A binder to this site on a Haliscomenobacter response regulator transcription factor faces a mixed surface. Exposed hydrophobic side chains on a helix and a neighboring loop lie among glutamates, lysines and arginines, which are costly to bury without polar partners.

The target sequence is: MKILICESEEVLLAAIEFRLRKQGFAVAFCKKKASVEEHVLKEDPDLVLIDLDMGKQSGLEIVRLVQQLQGPKAKTLLLADPDEEEKIVEGFAIGINDFLSKPFKPAELILRVRRILGK

The starting nanobody (VHH) is: QVQLQESGGGLVQAGGSLRLTCALSERFSDSYMVGWFRQPPGKEREFVASLFLEDDRPHYTDSVKGRFTISRDNAENTLYLQMNSLKTEDTAVYYCAAIDIDYLGFSEDLDYWGQGTQVTVSS

Here is the predicted structure of the unmutated complex.
Amino acid sequence: MKILICESEEVLLAAIEFRLRKQGFAVAFCKKKASVEEHVLKEDPDLVLIDLDMGKQSGLEIVRLVQQLQGPKAKTLLLADPDEEEKIVEGFAIGINDFLSKPFKPAELILRVRRILGK
Amino acid sequence: QVQLQESGGGLVQAGGSLRLTCALSERFSDSYMVGWFRQPPGKEREFVASLFLEDDRPHYTDSVKGRFTISRDNAENTLYLQMNSLKTEDTAVYYCAAIDIDYLGFSEDLDYWGQGTQVTVSS
């Protein structure tokens, strides 16, 4: 199972990568919105984890792009701040599988990833 | 008391090399990463490089990949940053840090920072 992490904040990216690799997932990462298409096509990930704040609130645009590139098999998990409820609701309307509020514990991340992937 | 003490900063010409050292007063649990951050003049502090204590896996910001190497000496409880091919944009105050990645964003009191060492790269 391969996870693509779309996150521009380096410490958060490193922490997420570390914990997912410990669970046996293959991990790739994309730090810029402009690189998302290249990484999705190259990696063909089973799940894309997307920070809403990436590229100045570009996270919903990234969700739409992932769905366009991967079609019905696309699986997405959105990271958001607690005060972004309207954008989270929009994310579900466009088809995200779940969301995770920042800050979060590693166990919360792992639980949601496993549930989305059926593990 | 937890203390992180940086040394090895200074003035160096572009293209040169410098090695930073961070003495750690305590050993941190495996949920920590130890690493280097920098604050360029007039800018926010930014990530440079880290090691996860559980497996010593390094992570680098893109602008330093291939030029900087992070390492540690476990017997001496010391963290290093080898900086090669230095550029004027590497000019910053460099900080050593230990951060509990299981509590990221929940408690800043579990993060430990050194006082910083100045690196100045002249053209």

Numbering is sequential along each chain and follows no antibody scheme. All structures and outcomes here reflect how a predictive model sees the interface, and none comes from an experiment. Each step is compared with the parent sequence, the best design up to that point.

In step 1, F28M in CDR1 is predicted to be deleterious. Neither side chain makes steady contact with the target. Elsewhere, binder Leu104 trades packing on target Val11 for a backbone hydrogen bond, but the contacts offer no direct explanation.

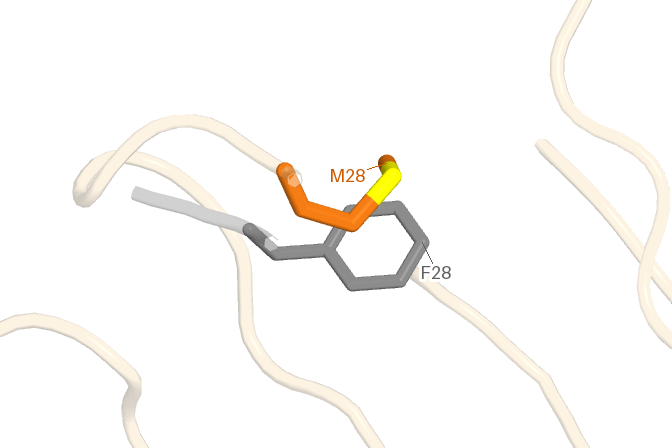
F28M, with the old side chain gray and the new one orange; target residues, blue in close-ups, are too distant to appear. Throughout, dashed lines are the polar contacts of just the one model drawn; the text follows the consensus of the predictions, so the two can differ.

Step 2, F106Y in CDR3, is computed to be neutral and is not kept. Both rings lie against target Pro103, Phe104 and Lys105. Tyrosine adds hydrogen bonds to that loop's backbone, which may only repay the cost of taking its hydroxyl out of water.

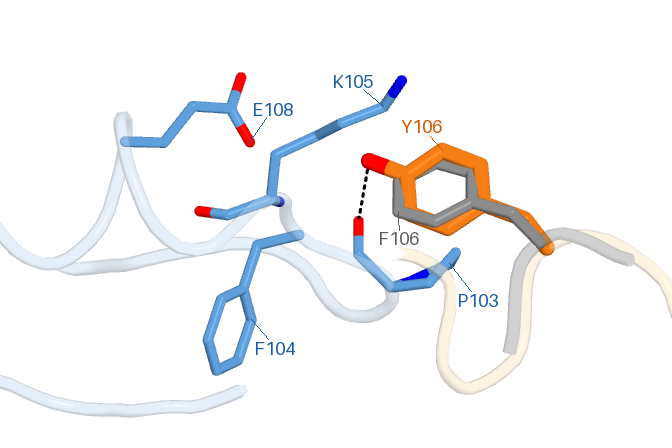
F106Y beside target Pro103, Phe104 and Lys105.

With G105E in CDR3, step 3 is less likely to bind, by the model. Glycine only grazes target Pro103, whereas glutamate rests on Pro103 and Phe104. Binder Asp102, Tyr103 and Leu104 each lose a packing contact, suggesting that the added side chain displaces the loop.

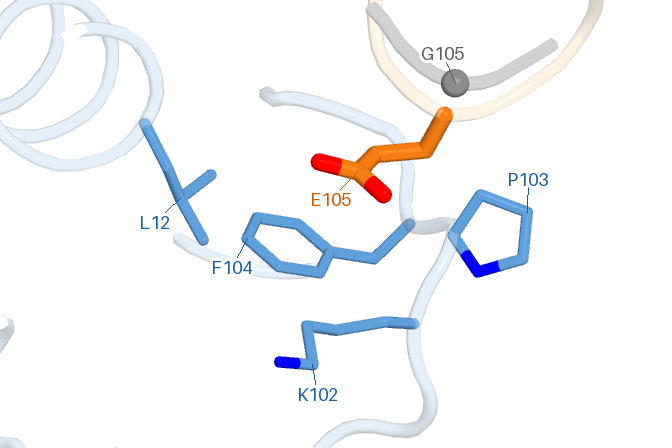
G105E with target Leu12, Pro103 and Phe104.

Step 4, E54R+Y103A, is predicted to be strongly deleterious. In the parent sequence, Glu54 of CDR2 touches target Phe18 and forms a salt bridge with Lys22, while Tyr103 of CDR3 leans on target Lys105. The variant cannot be placed reliably. Charge repulsion and lost aromatic packing are both plausible causes.

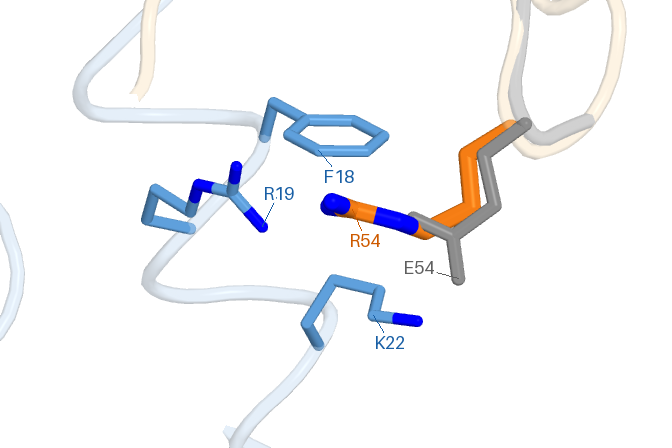
E54R overlaid on the earlier pose, near target Phe18, Arg19 and Lys22.

L104G, step 5, is computed to be highly unfavorable. This CDR3 leucine covers target Val11 and Leu12, and without it the model finds no convincing complex. Glycine probably removes a hydrophobic anchor and loosens the loop.

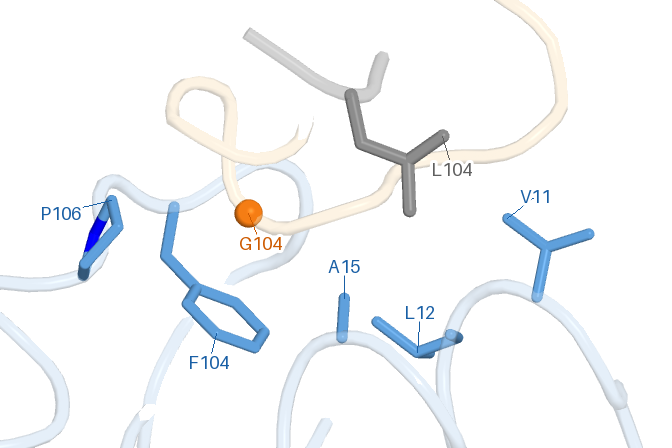
L104G overlaid on the earlier pose, near target Val11, Leu12 and Ala15.

Step 6, M33L+R57F, is predicted to be beneficial, and both substitutions carry forward. In CDR1, Met33 contacts target Val11, whereas leucine just brushes target Ala14. In CDR2, Phe57 gives up arginine's salt bridge to target Glu17 but stays against target Arg21 without the like charge. Binder Asp55 also gains a salt bridge to target Lys22. Relief of repulsion is a reasonable explanation, though neither substitution is tested alone.

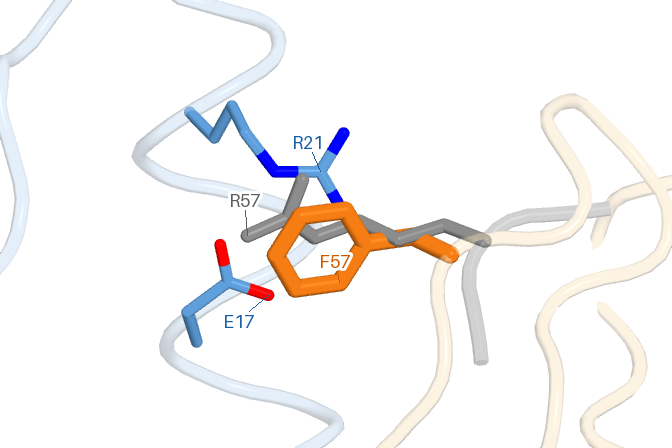
R57F beside target Glu17 and Arg21.

F52I in CDR2 makes step 7 more likely to bind, by the model, and joins the parent sequence. Phenylalanine spans target Ala14 and Phe18, while isoleucine meets only Phe18. Binder residues 55, 57 and 59 gain packing, although the Asp55 bridge to target Lys22 and a hydrogen bond to target Glu10 disappear. The smaller side chain may let its neighbors settle against the helix.

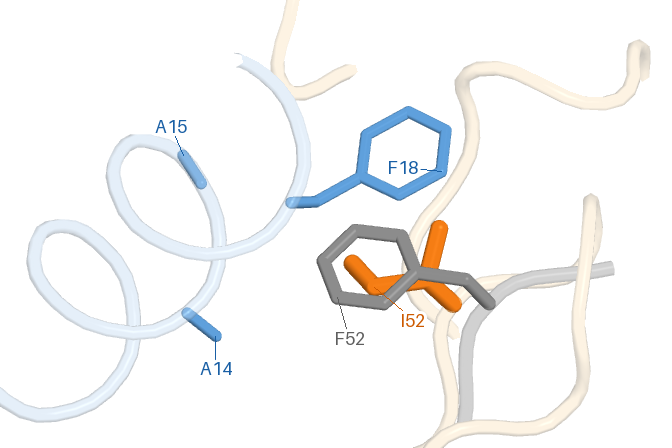
F52I with target Ala14, Ala15 and Phe18.

Step 8, P58L in CDR2, is computed to be favorable and is kept. Neither residue steadily touches the target, so the effect seems indirect, perhaps through release of proline's backbone constraint. Binder Glu54 gains a salt bridge to target Arg19, Asp55 switches from target Arg21 to Lys22, and Phe57 reaches target Phe18, while binder His59 loses some packing.

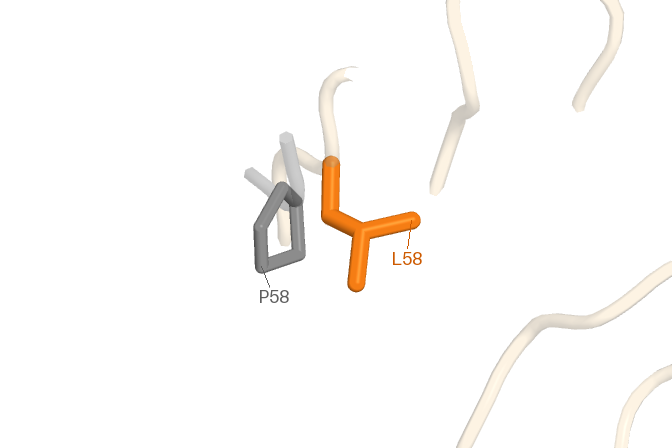
P58L, with no target residue near enough to draw.

E54Q, step 9, is predicted to be neutral, so glutamate stays. Glutamine keeps the contact with target Phe18 and replaces the salt bridges to Arg19 and Lys22 with a hydrogen bond to Arg19. An uncharged polar partner apparently suffices.

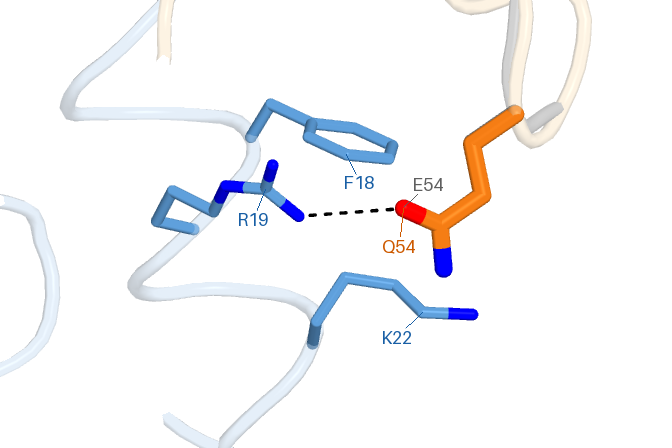
E54Q among target Phe18, Arg19 and Lys22.

In step 10, F57I leaves the design much less likely to bind, by the model. Isoleucine still meets target Glu17 and Phe18 but misses Arg21, and binder Glu54 and Asp55 each lose a salt bridge. A flat ring probably suits the long arginine side chain better and helps position CDR2.

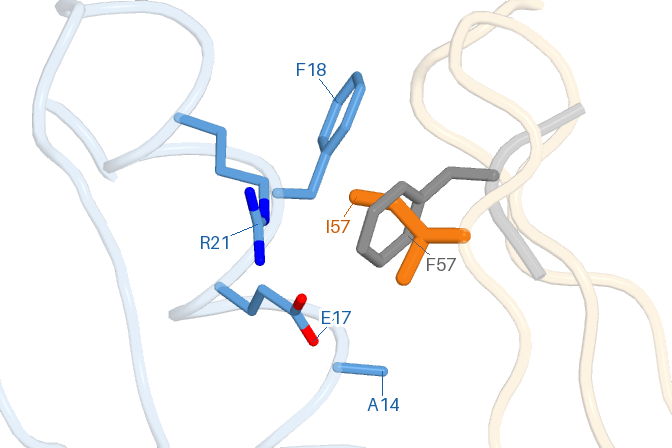
F57I with target Glu17, Phe18 and Arg21.

Step 11, I52Y, is computed to be very unfavorable. Tyrosine retains target Phe18, adds packing on Ala14, and hydrogen bonds to the backbone of Ala14 and Ala15. However, binder Asp55 loses target Phe18 and Lys22, so the extra bulk may push neighboring residues away.

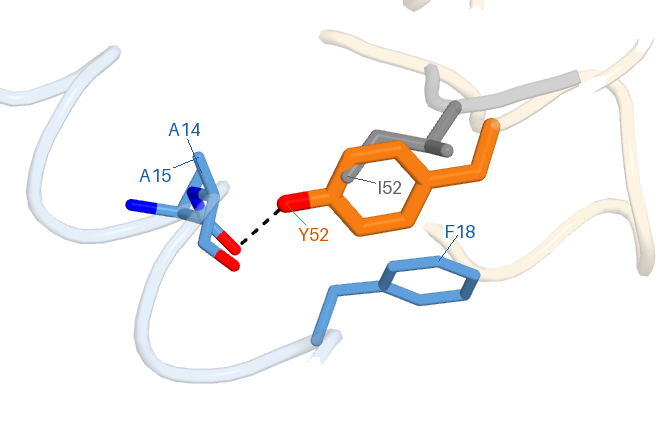
I52Y beside target Ala14, Ala15 and Phe18.

For step 12, L33F is predicted to be strongly deleterious. The ring sits on target Val11, which leucine hardly reaches, while binder Phe47 and Ile99 lose their hold on that valine. It seems to compete for space already in use.

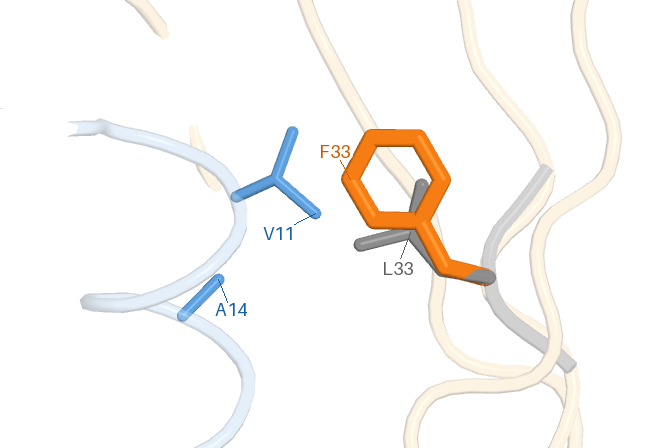
L33F near target Val11 and Ala14.

By the model, E54L makes step 13 far less likely to bind. Leucine lies against target Phe18 and Lys22 but cannot form glutamate's salt bridges, and the bridge from binder Asp55 to target Lys22 also goes. Since glutamine is tolerated, the likely problem is lost polarity beside these basic residues.

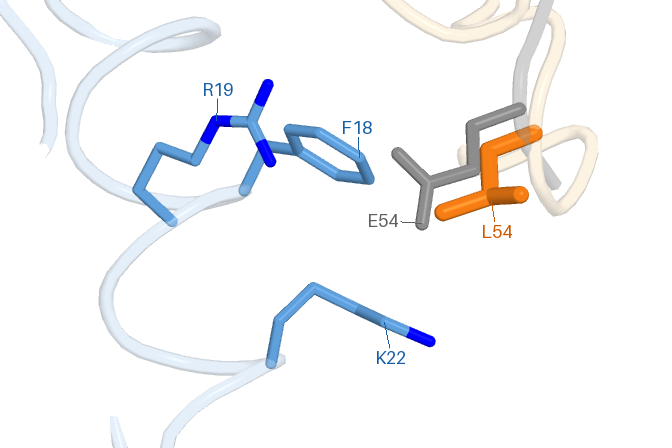
E54L with target Phe18, Arg19 and Lys22.

Step 14, D55L+G105M, is computed to be highly unfavorable. Leu55 lacks aspartate's salt bridge to target Lys22 and scarcely reaches Phe18. Met105 spreads over target Ala15, Ile16, Phe104 and Pro106, far beyond glycine's reach, yet binder His59 and Ile99 lose packing. The missing charge, a shifted pose or both could be responsible.

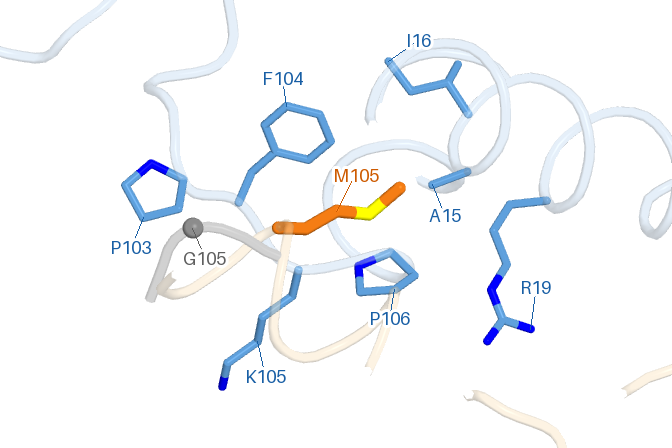
G105M with the old binder overlaid on the new pose, near target Ala15, Ile16, Phe104 and Pro106.

L33W, step 15, is predicted to be severely deleterious. Tryptophan turns leucine's marginal contact with target Val11 into packing, but the binder's framework residues Phe37 and Phe47 both come off that valine. As with phenylalanine here, crowding is the probable cause.

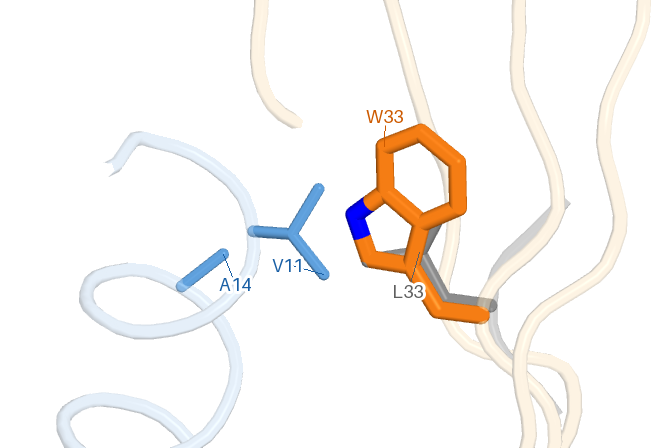
L33W beside target Val11 and Ala14.

With I52T+L104I, step 16 is much less likely to bind, by the model. Thr52 loses isoleucine's contact with target Phe18, and Ile104 keeps target Val11 but not Leu12. Salt bridges to target Arg19 and Lys22 are lost too. Hydrophobic coverage thins in both loops, and their contributions cannot be separated.

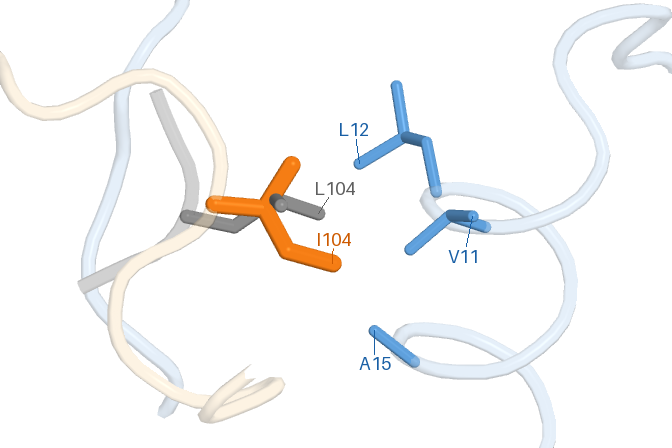
L104I with target Val11, Leu12 and Ala15.

Step 17, D102W+F106M in CDR3, is computed to be unfavorable. Asp102 pairs with target Arg19 and rests on Pro106, whereas tryptophan only skims the target loop. Met106 keeps target Pro103 but loses the ring's contacts with Phe104 and Lys105. Either loss could account for the result.

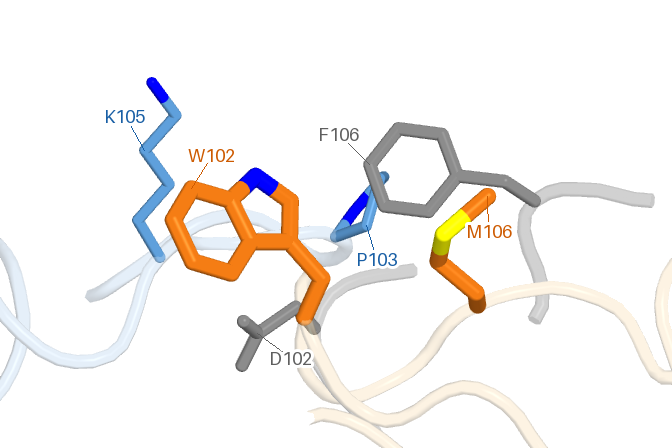
D102W+F106M with the old binder overlaid on the new pose, near target Pro103 and Lys105.

In step 18, I52L is predicted to be strongly deleterious. Both isomers contact target Phe18, but with leucine, binder Phe57 leaves that ring, Glu54 loses target Arg19, and Asp55 turns from target Lys22 to Arg21. Where the side chain branches appears to influence how the rest of CDR2 sits.

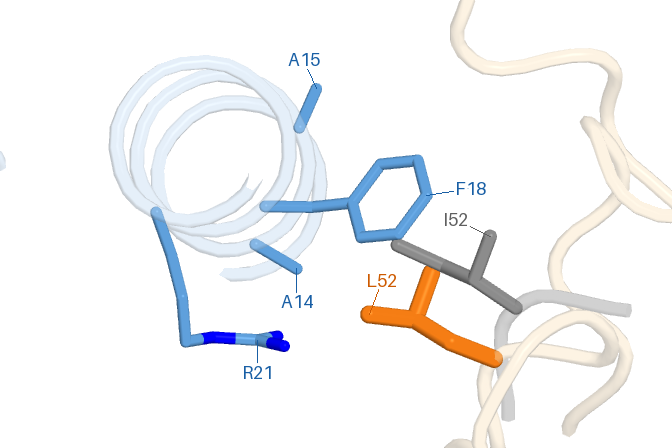
I52L with target Ala14, Ala15, Phe18 and Arg21.

The best design is that of step 8, M33L+F52I+R57F+P58L. By the model, it is far more likely to bind than the start, and its interface is predicted with confidence.

Its sequence is: QVQLQESGGGLVQAGGSLRLTCALSERFSDSYLVGWFRQPPGKEREFVASLILEDDFLHYTDSVKGRFTISRDNAENTLYLQMNSLKTEDTAVYYCAAIDIDYLGFSEDLDYWGQGTQVTVSS

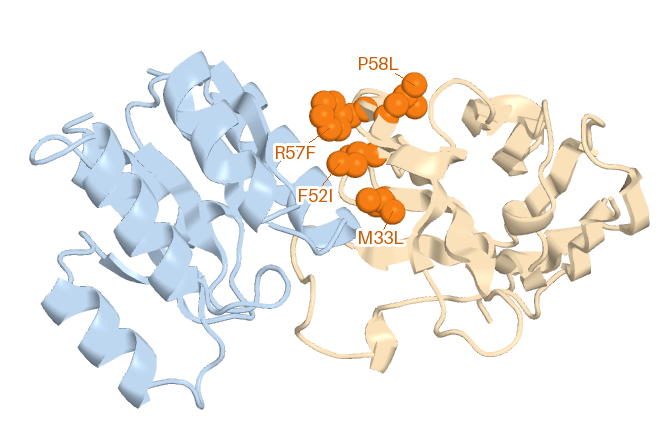
The final complex, with the target pale blue, the binder pale orange and the substituted side chains as orange spheres.

For this target, the predictions favor closely fitted hydrophobic packing with polar partners around it. In CDR2, that means isoleucine at 52 against target Phe18, phenylalanine at 57 across target Glu17, Phe18 and Arg21, and leucine rather than proline at 58. In CDR3, Leu104 covers target Val11 and Leu12, and an aromatic ring at 106 lies on the target loop from Pro103 to Lys105. Binder Glu54, Asp55 and Asp102 face the basic patch of target Arg19 and Lys22, with glutamine an acceptable alternative at 54. Binder His59 and Thr61 hydrogen bond to target Glu10, and Asp62 pairs with target Lys31, though these positions are untested.

The predictions disfavor aromatic bulk at binder position 33, tyrosine or leucine at 52, leucine at 54, isoleucine at 57 and glycine at 104, and neither variant that replaces Gly105 fares well. A substitution that gains contacts of its own tends to be unfavorable when its neighbors lose theirs.